The target is UPF0251 protein Teth39_0655, from Clostridia.

Target sequence: MPRPPKCRWVRSEPNVTHFKPVGVPMSMLDEVILTVEELEAIRLKDLEGLEQEECAEMMKVSRPTFFRIINSARQKVADALVNGKAIRVEGGNYRVYDEDQRGHRGMRHRHGQWGRED

Starting minibinder sequence: SNEDEEREILKAILLKILRNLKIELKMKEEREGPSEDLKQLIWDIKDFLEHADEFSPEEIMEFIEDIIEEV

In silico complex, binder last:
Amino acid sequence: MPRPPKCRWVRSEPNVTHFKPVGVPMSMLDEVILTVEELEAIRLKDLEGLEQEECAEMMKVSRPTFFRIINSARQKVADALVNGKAIRVEGGNYRVYDEDQRGHRGMRHRHGQWGRED
Amino acid sequence: SNEDEEREILKAILLKILRNLKIELKMKEEREGPSEDLKQLIWDIKDFLEHADEFSPEEIMEFIEDIIEEV
Repeated sequence: MPRPPKCRWVRSEPNVTHFKPVGVPMSMLDEVILTVEELEAIRLKDLEGLEQEECAEMMKVSRPTFFRIINSARQKVADALVNGKAIRVEGGNYRVYDEDQRGHRGMRHRHGQWGRED
Repeated sequence: SNEDEEREILKAILLKILRNLKIELKMKEEREGPSEDLKQLIWDIKDFLEHADEFSPEEIMEFIEDIIEEV
């Protein structure tokens, strides 16, 4: 197919990628996979409260695509909380914004050009 | 309206896709066990259909194209 894979733009790679119930043996845990773009959708819509159109624009996806991502993400989180499952954040089809998203004020570990000494 | 007619045609296409995927899921689970990817796809389509009137025909076609690309 000449059509390129669709990519979703996210602010950063997650630092923490595994959430699990305390005190439950791993052999008894089911796991929910939350993709990186699904985590980003939750951040934009549910943590930061942006409207659906703006979320879609920031992730550079259509509104139907954002709708699918956020609702899938919400269902997965609900499943993990209600059913006591672990959540692993991994995978997806995404690209990370560089620092030009004006995150300079709080960025301490954005590596880029100055990751050694800047 | 013409837009309403286009929307209903596209919703019917999604319903057919959904029906076929449900059959495929049952067959796959009998042979290979649970398929979380297929369950998620079915859930996504059902959820989108419940809100399909909030989208233009062009947006519904974009959703269909995304679904087809995943199969």

All structures and binding effects described here are computed, not measured, and may be mistaken.

## Mutant 1

With D44G + D66K + I67K in the binder, predicted affinity falls. In the starting design, D44 forms a salt bridge with target R68, D66 pairs with target K6 and hydrogen-bonds to T65, and I67 only grazes R68. The mutant cannot be placed reliably on the target. Trading acids for lysines near basic residues is a plausible cause, as is putting glycine in a helix, but the effects cannot be separated.

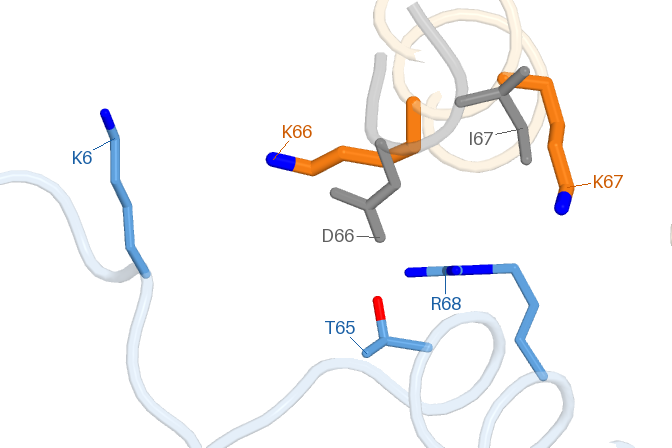
D66K and I67K near target K6, T65 and R68, with old side chains in gray, new ones in orange and target residues in blue. Dashes in these pictures mark polar contacts in a single prediction; the text goes by what most predictions agree on, which may be fewer bonds.

## Mutant 2

E59Y has a strongly negative predicted effect. E59, on the binder's third helix, makes a salt bridge with target R63 and rests against P64. No dependable binding mode emerges with tyrosine, which probably suffers from both its missing charge and its bulk. The starting design remains the incumbent, the best so far.

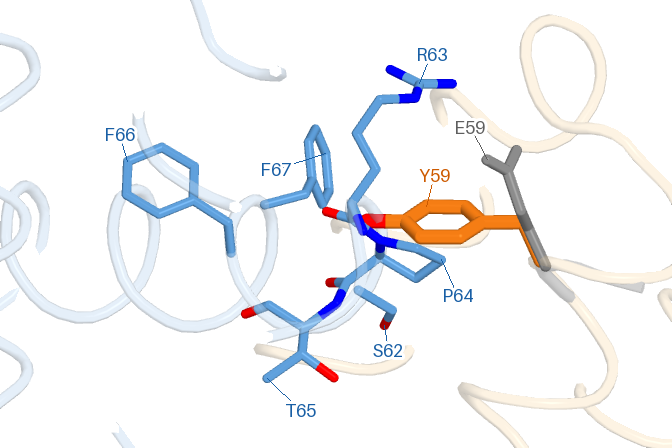
E59Y laid onto the earlier design's pose, with target residues S62 through F67.

## Mutant 3

The Q40E + I67R + E70D mutant is predicted to bind more weakly. In the incumbent, Q40 hydrogen-bonds to target S72, while E70 forms a salt bridge with target R68, which I67 just brushes. The mutant's placement is uncertain. A new arginine could repel R68, and a shorter acid could struggle to reach it, but no single substitution can be blamed.

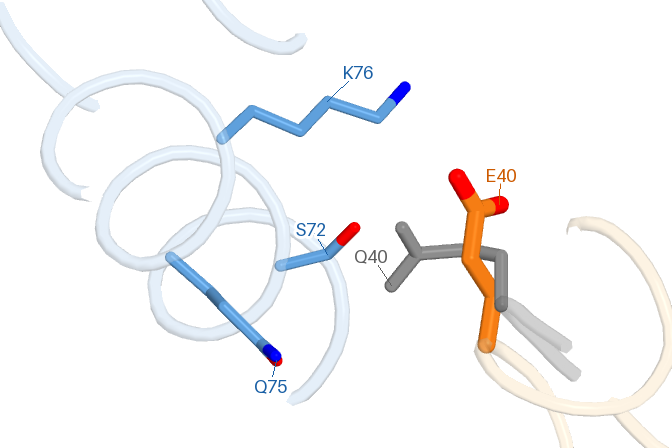
Q40E beside target S72, Q75 and K76.

## Mutant 4

Predicted affinity falls with E59D, and the complex is again too uncertain to read. Aspartate keeps the charge but is one methylene shorter. Together with the tyrosine result, this suggests that position 59 needs both an acid and enough reach to meet target R63 while lying against P64.

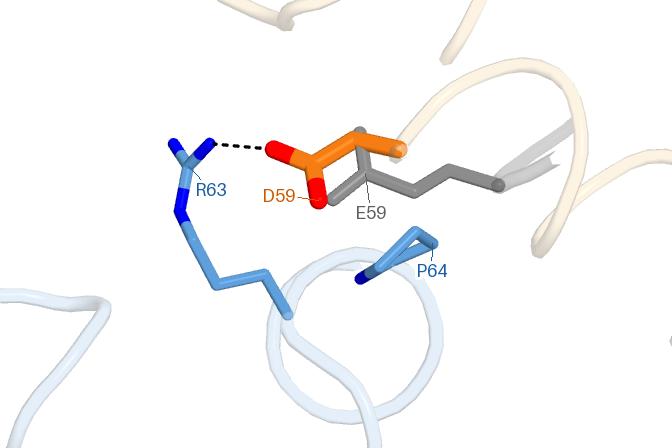
E59D beside target R63 and P64.

## Mutant 5

With D47E, predicted affinity rises sharply. D47, on the binder's second helix, touches target F67 and hydrogen-bonds to N71. Glutamate keeps the F67 contact without that hydrogen bond. Elsewhere, binder E59 settles against R63, while the hydrogen bonds from binder Q40 to S72 and from binder D66 to T65 drop out.

These contacts do not readily explain so large a gain, though the extra methylene may offer the F67 ring more nonpolar surface. This mutant becomes the incumbent.

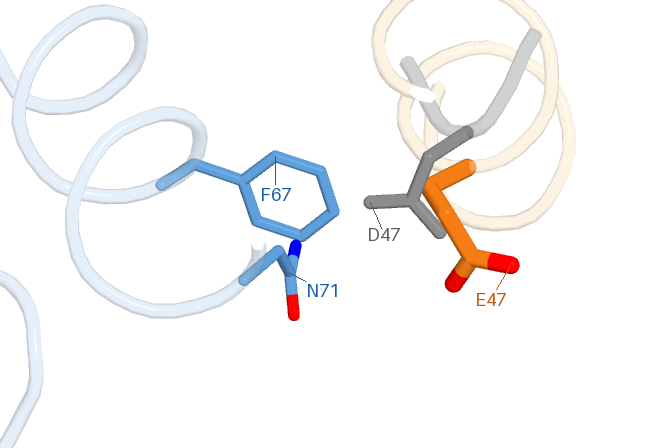
D47E beside target F67 and N71.

## Mutant 6

L41F + F55M + E70H is predicted to bind far more weakly than the new incumbent. L41 has only a glancing contact with target R68, but E70 forms a salt bridge with it. F55, in the loop between the binder's second and third helices, lies against target R63, P64 and F67. The mutant has no trustworthy docked structure, and losing either the ring or the acid could contribute.

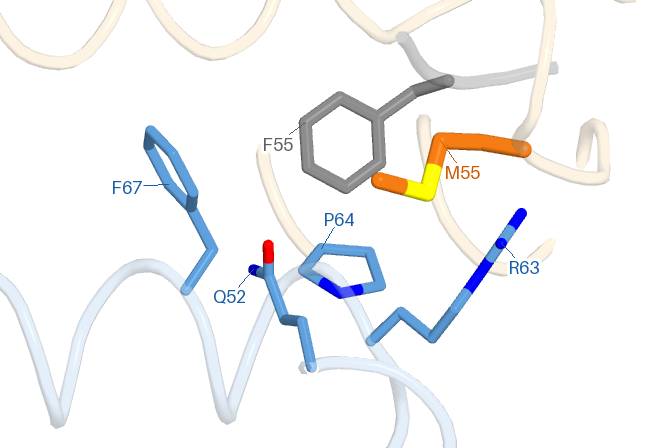
F55M among target Q52, R63, P64 and F67.

## Mutant 7

For E47D + F55A + E69R, the predicted effect is strongly negative. The substitutions shorten the side chain facing target F67, remove the ring that covers R63, P64 and F67, and reverse the charge of a residue touching target R3. Each is a plausible liability, and with no reliable model of the complex their shares are unknown.

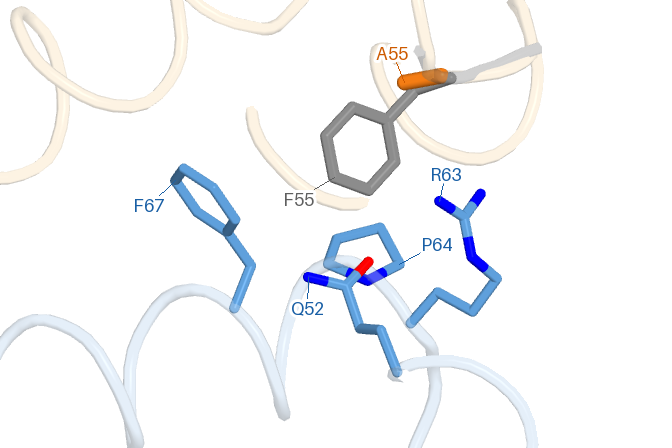
F55A laid onto the earlier design's pose, with target Q52, R63, P64 and F67.

## Mutant 8

Q40N + W43Y + D44V is predicted to bind far more tightly. All three positions lie on the binder's second helix. In the incumbent, Q40 hydrogen-bonds to target Q75. The shorter N40 nestles against both S72 and Q75, hydrogen-bonding to their side chains and to the backbone of S72. Y43 covers target N71 and Q75, as the tryptophan does. V44 gives up the salt bridge to target R68 and instead sits against R68, N71 and S72.

Binder E47 also gains contact with N71. On the other side of the balance, binder E59 and F63 lose close packing with R63 and P64, respectively, and binder E36 approaches the like-charged target D79. A snugger fit along the target helix probably outweighs these costs, although the credit belongs to the set. All three substitutions join D47E in the incumbent.

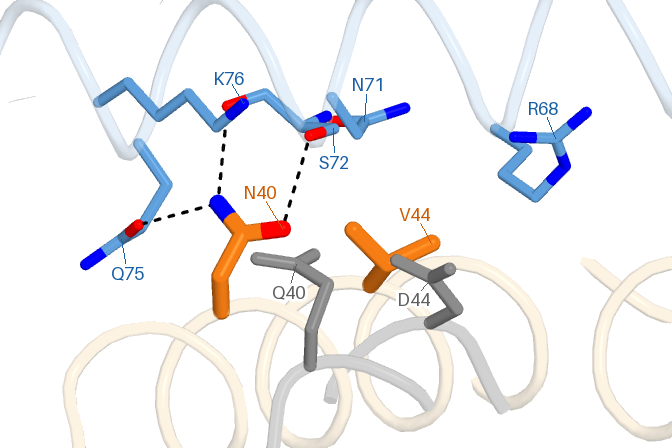
Q40N and D44V along target R68, N71, S72, Q75 and K76.

## Mutant 9

The predicted effect of E54Y is negative. E54, at the end of the binder's second helix, has a backbone hydrogen bond with target R63. Tyrosine preserves it and adds packing against R63, so the contacts alone do not explain the decline. Perhaps a negative charge near this arginine is worth more than the added surface.

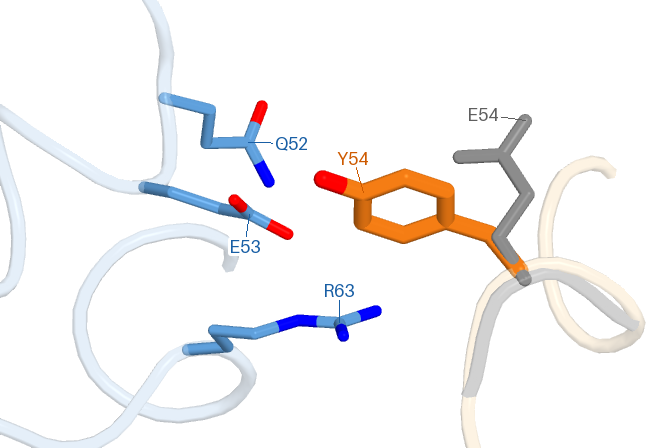
E54Y near target Q52, E53 and R63.

## Mutant 10

Predicted affinity falls steeply with F55L + E59M + E70D. The mutant replaces the ring over target R63, P64 and F67, removes the acid paired with R63, and shortens an acid paired with R68. No convincing binding mode is found. The result fits the earlier sensitivity of position 59, without showing which substitution matters most.

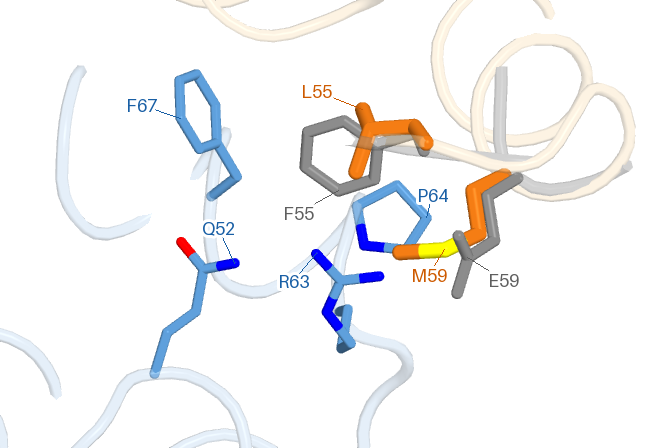
F55L and E59M laid onto the earlier design's pose, with target Q52, R63, P64 and F67.

## Mutant 11

H51M leaves predicted affinity about the same. Histidine and methionine both lean on target F67 from the binder's second helix, suggesting that this contact needs some bulk but not a ring. Salt bridges appear from binder E65 to target R3 and from binder D66 to target K6, with no net benefit. The incumbent keeps H51.

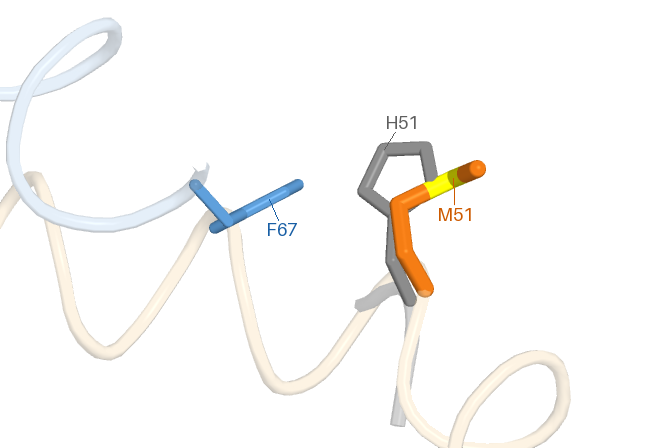
H51M beside target F67.

## Mutant 12

With E47D alone, the binder is predicted to bind much more weakly. E47 lies against target F67 and N71, whereas aspartate touches F67 and hydrogen-bonds to N71. Binder F63 also gains contact with target P64, and binder E65 a salt bridge to R3, yet neither makes up the loss. As in mutant 5, the larger side chain is favored over the one that forms the hydrogen bond.

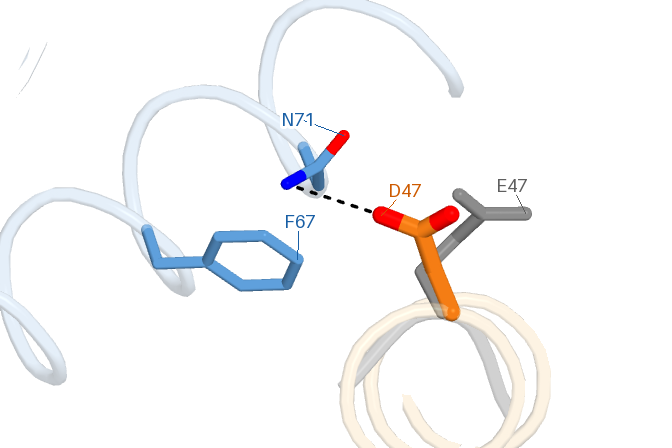
E47D beside target F67 and N71.

## Mutant 13

The predicted effect of D66V is neutral. In the incumbent, D66 on the third helix hydrogen-bonds to target T65 and forms a salt bridge with R68, while valine scarcely reaches either. Those polar contacts appear dispensable, perhaps because they barely repay the cost of shedding water, or because binder E70 also pairs with R68. D66 stays.

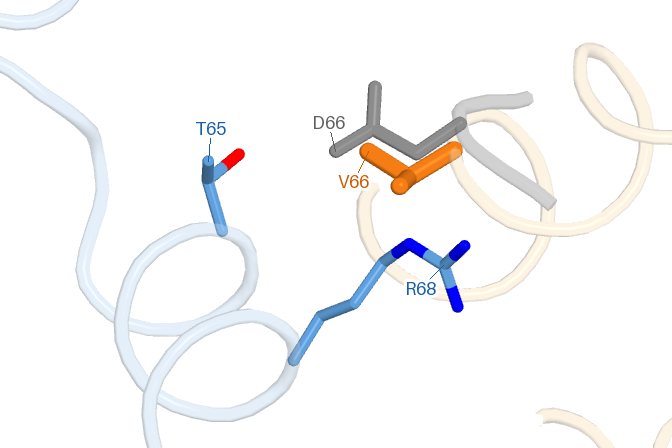
D66V near target T65 and R68.

## Mutant 14

Predicted affinity holds roughly steady with E47I. Isoleucine keeps the contact with target F67 but not with N71, and binder E70 gains packing against target R68 and a salt bridge to R8. Position 47 evidently does not need a charge. What glutamate and isoleucine share, relative to aspartate, is more hydrocarbon to set against F67, which may explain all three results. The incumbent retains E47.

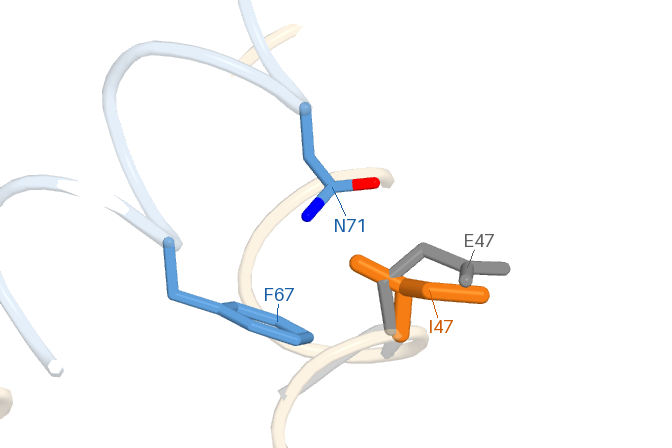
E47I beside target F67 and N71.

## Mutant 15

N40V + F48L + D66M is predicted to bind more weakly. V40 still touches target S72 but cannot make the asparagine's hydrogen bonds to S72 and Q75. L48 keeps the phenylalanine's contact with target F67, and M66 exchanges polar bonds to T65 and R68 for packing against P64 and T65. Target P64 also gains contact with binder F63 and loses it with F55. The missing hydrogen bonds at position 40 are a likely cause, but this mutant does not isolate them.

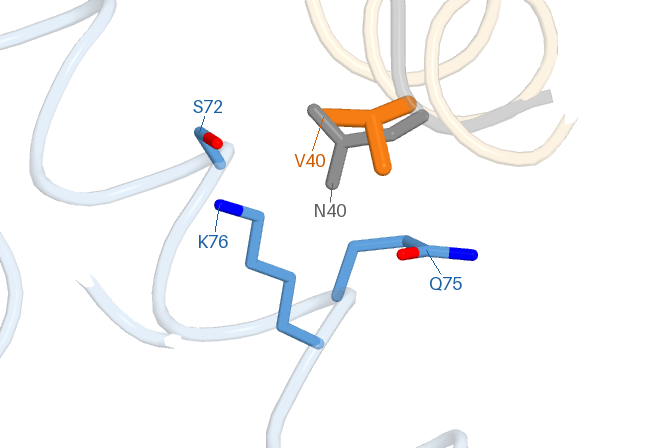
N40V beside target S72, Q75 and K76.

## Mutant 16

With N40S, predicted affinity falls a long way. Serine can form hydrogen bonds, but here it hardly reaches target S72 and Q75, and both the bonds and the close fit of asparagine disappear. A new salt bridge from binder E65 to target R3 does not compensate. Polarity alone seems insufficient at this position without the right length and geometry.

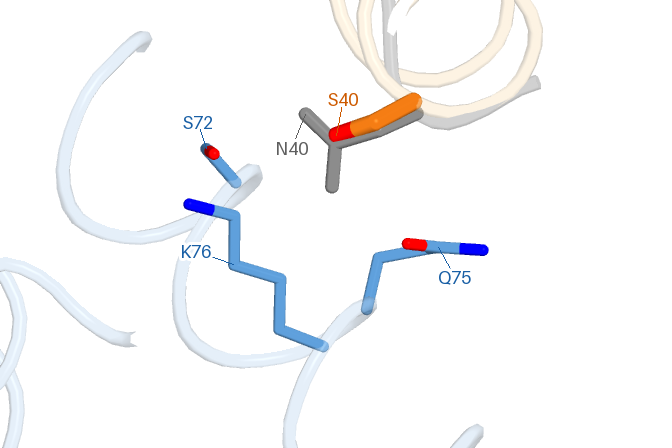
N40S beside target S72, Q75 and K76.

## Mutant 17

F55V has a large negative predicted effect, and the binder no longer docks convincingly. Valine is hydrophobic, but probably too small to span target R63, P64 and F67 as phenylalanine does. This substitution shows that changing F55 is enough for a steep predicted loss, consistent with the combined mutants carrying methionine, alanine or leucine there.

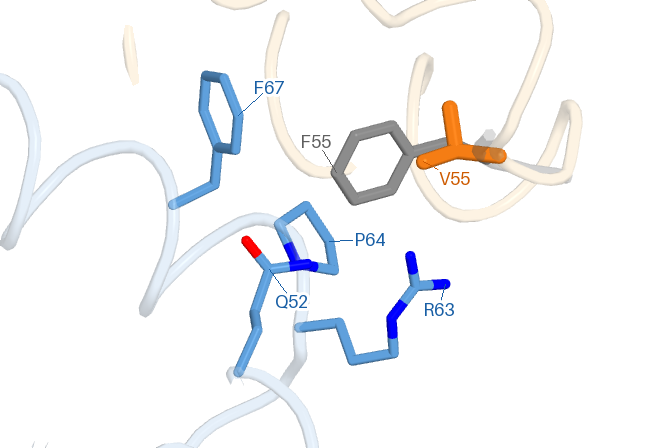
F55V laid onto the earlier design's pose, with target Q52, R63, P64 and F67.

## The resulting design

The best design overall is mutant 8, which carries Q40N + W43Y + D44V + D47E. It is predicted to bind far more tightly than the starting design, and its interface is modelled with confidence.

Final sequence: SNEDEEREILKAILLKILRNLKIELKMKEEREGPSEDLKNLIYVIKEFLEHADEFSPEEIMEFIEDIIEEV

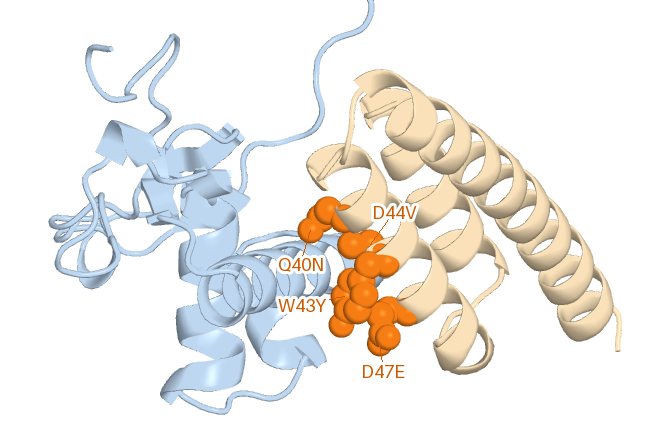
The whole final complex, with the target in pale blue, the binder in pale orange and the side chains that differ from the start as orange spheres.

## What this target wants

The predictions favor a binder that fits closely along the target helix from R63 to Q75. Facing S72 and Q75, binder position 40 does best with asparagine, whose amide reaches both side chains and the target backbone. Y43 and V44 extend that fit across N71 and R68, though their benefit is seen only in combination with N40.

Around target F67, the predictions favor nonpolar surface. Binder position 55 needs a large side chain spanning R63, P64 and F67, with phenylalanine the best of those tried. Position 47 accepts glutamate or isoleucine, and position 51 histidine or methionine. Binder F48 also lines this patch, but is never tested alone.

Near target R63, glutamate is favored at binder position 59, and over tyrosine at position 54. Binder E70 pairs with target R68, but its individual value is unresolved, while the acid at position 66 can give way to valine at little predicted cost.

The changes to avoid are those that shrink a well-fitted side chain, as in N40S, E47D, F55V and E59D, or replace an acid near target R63 with tyrosine. Adding positive charge near the target's basic residues also looks unfavorable, on the weaker evidence of combined mutants. An extra hydrogen bond or salt bridge does not by itself promise higher predicted affinity.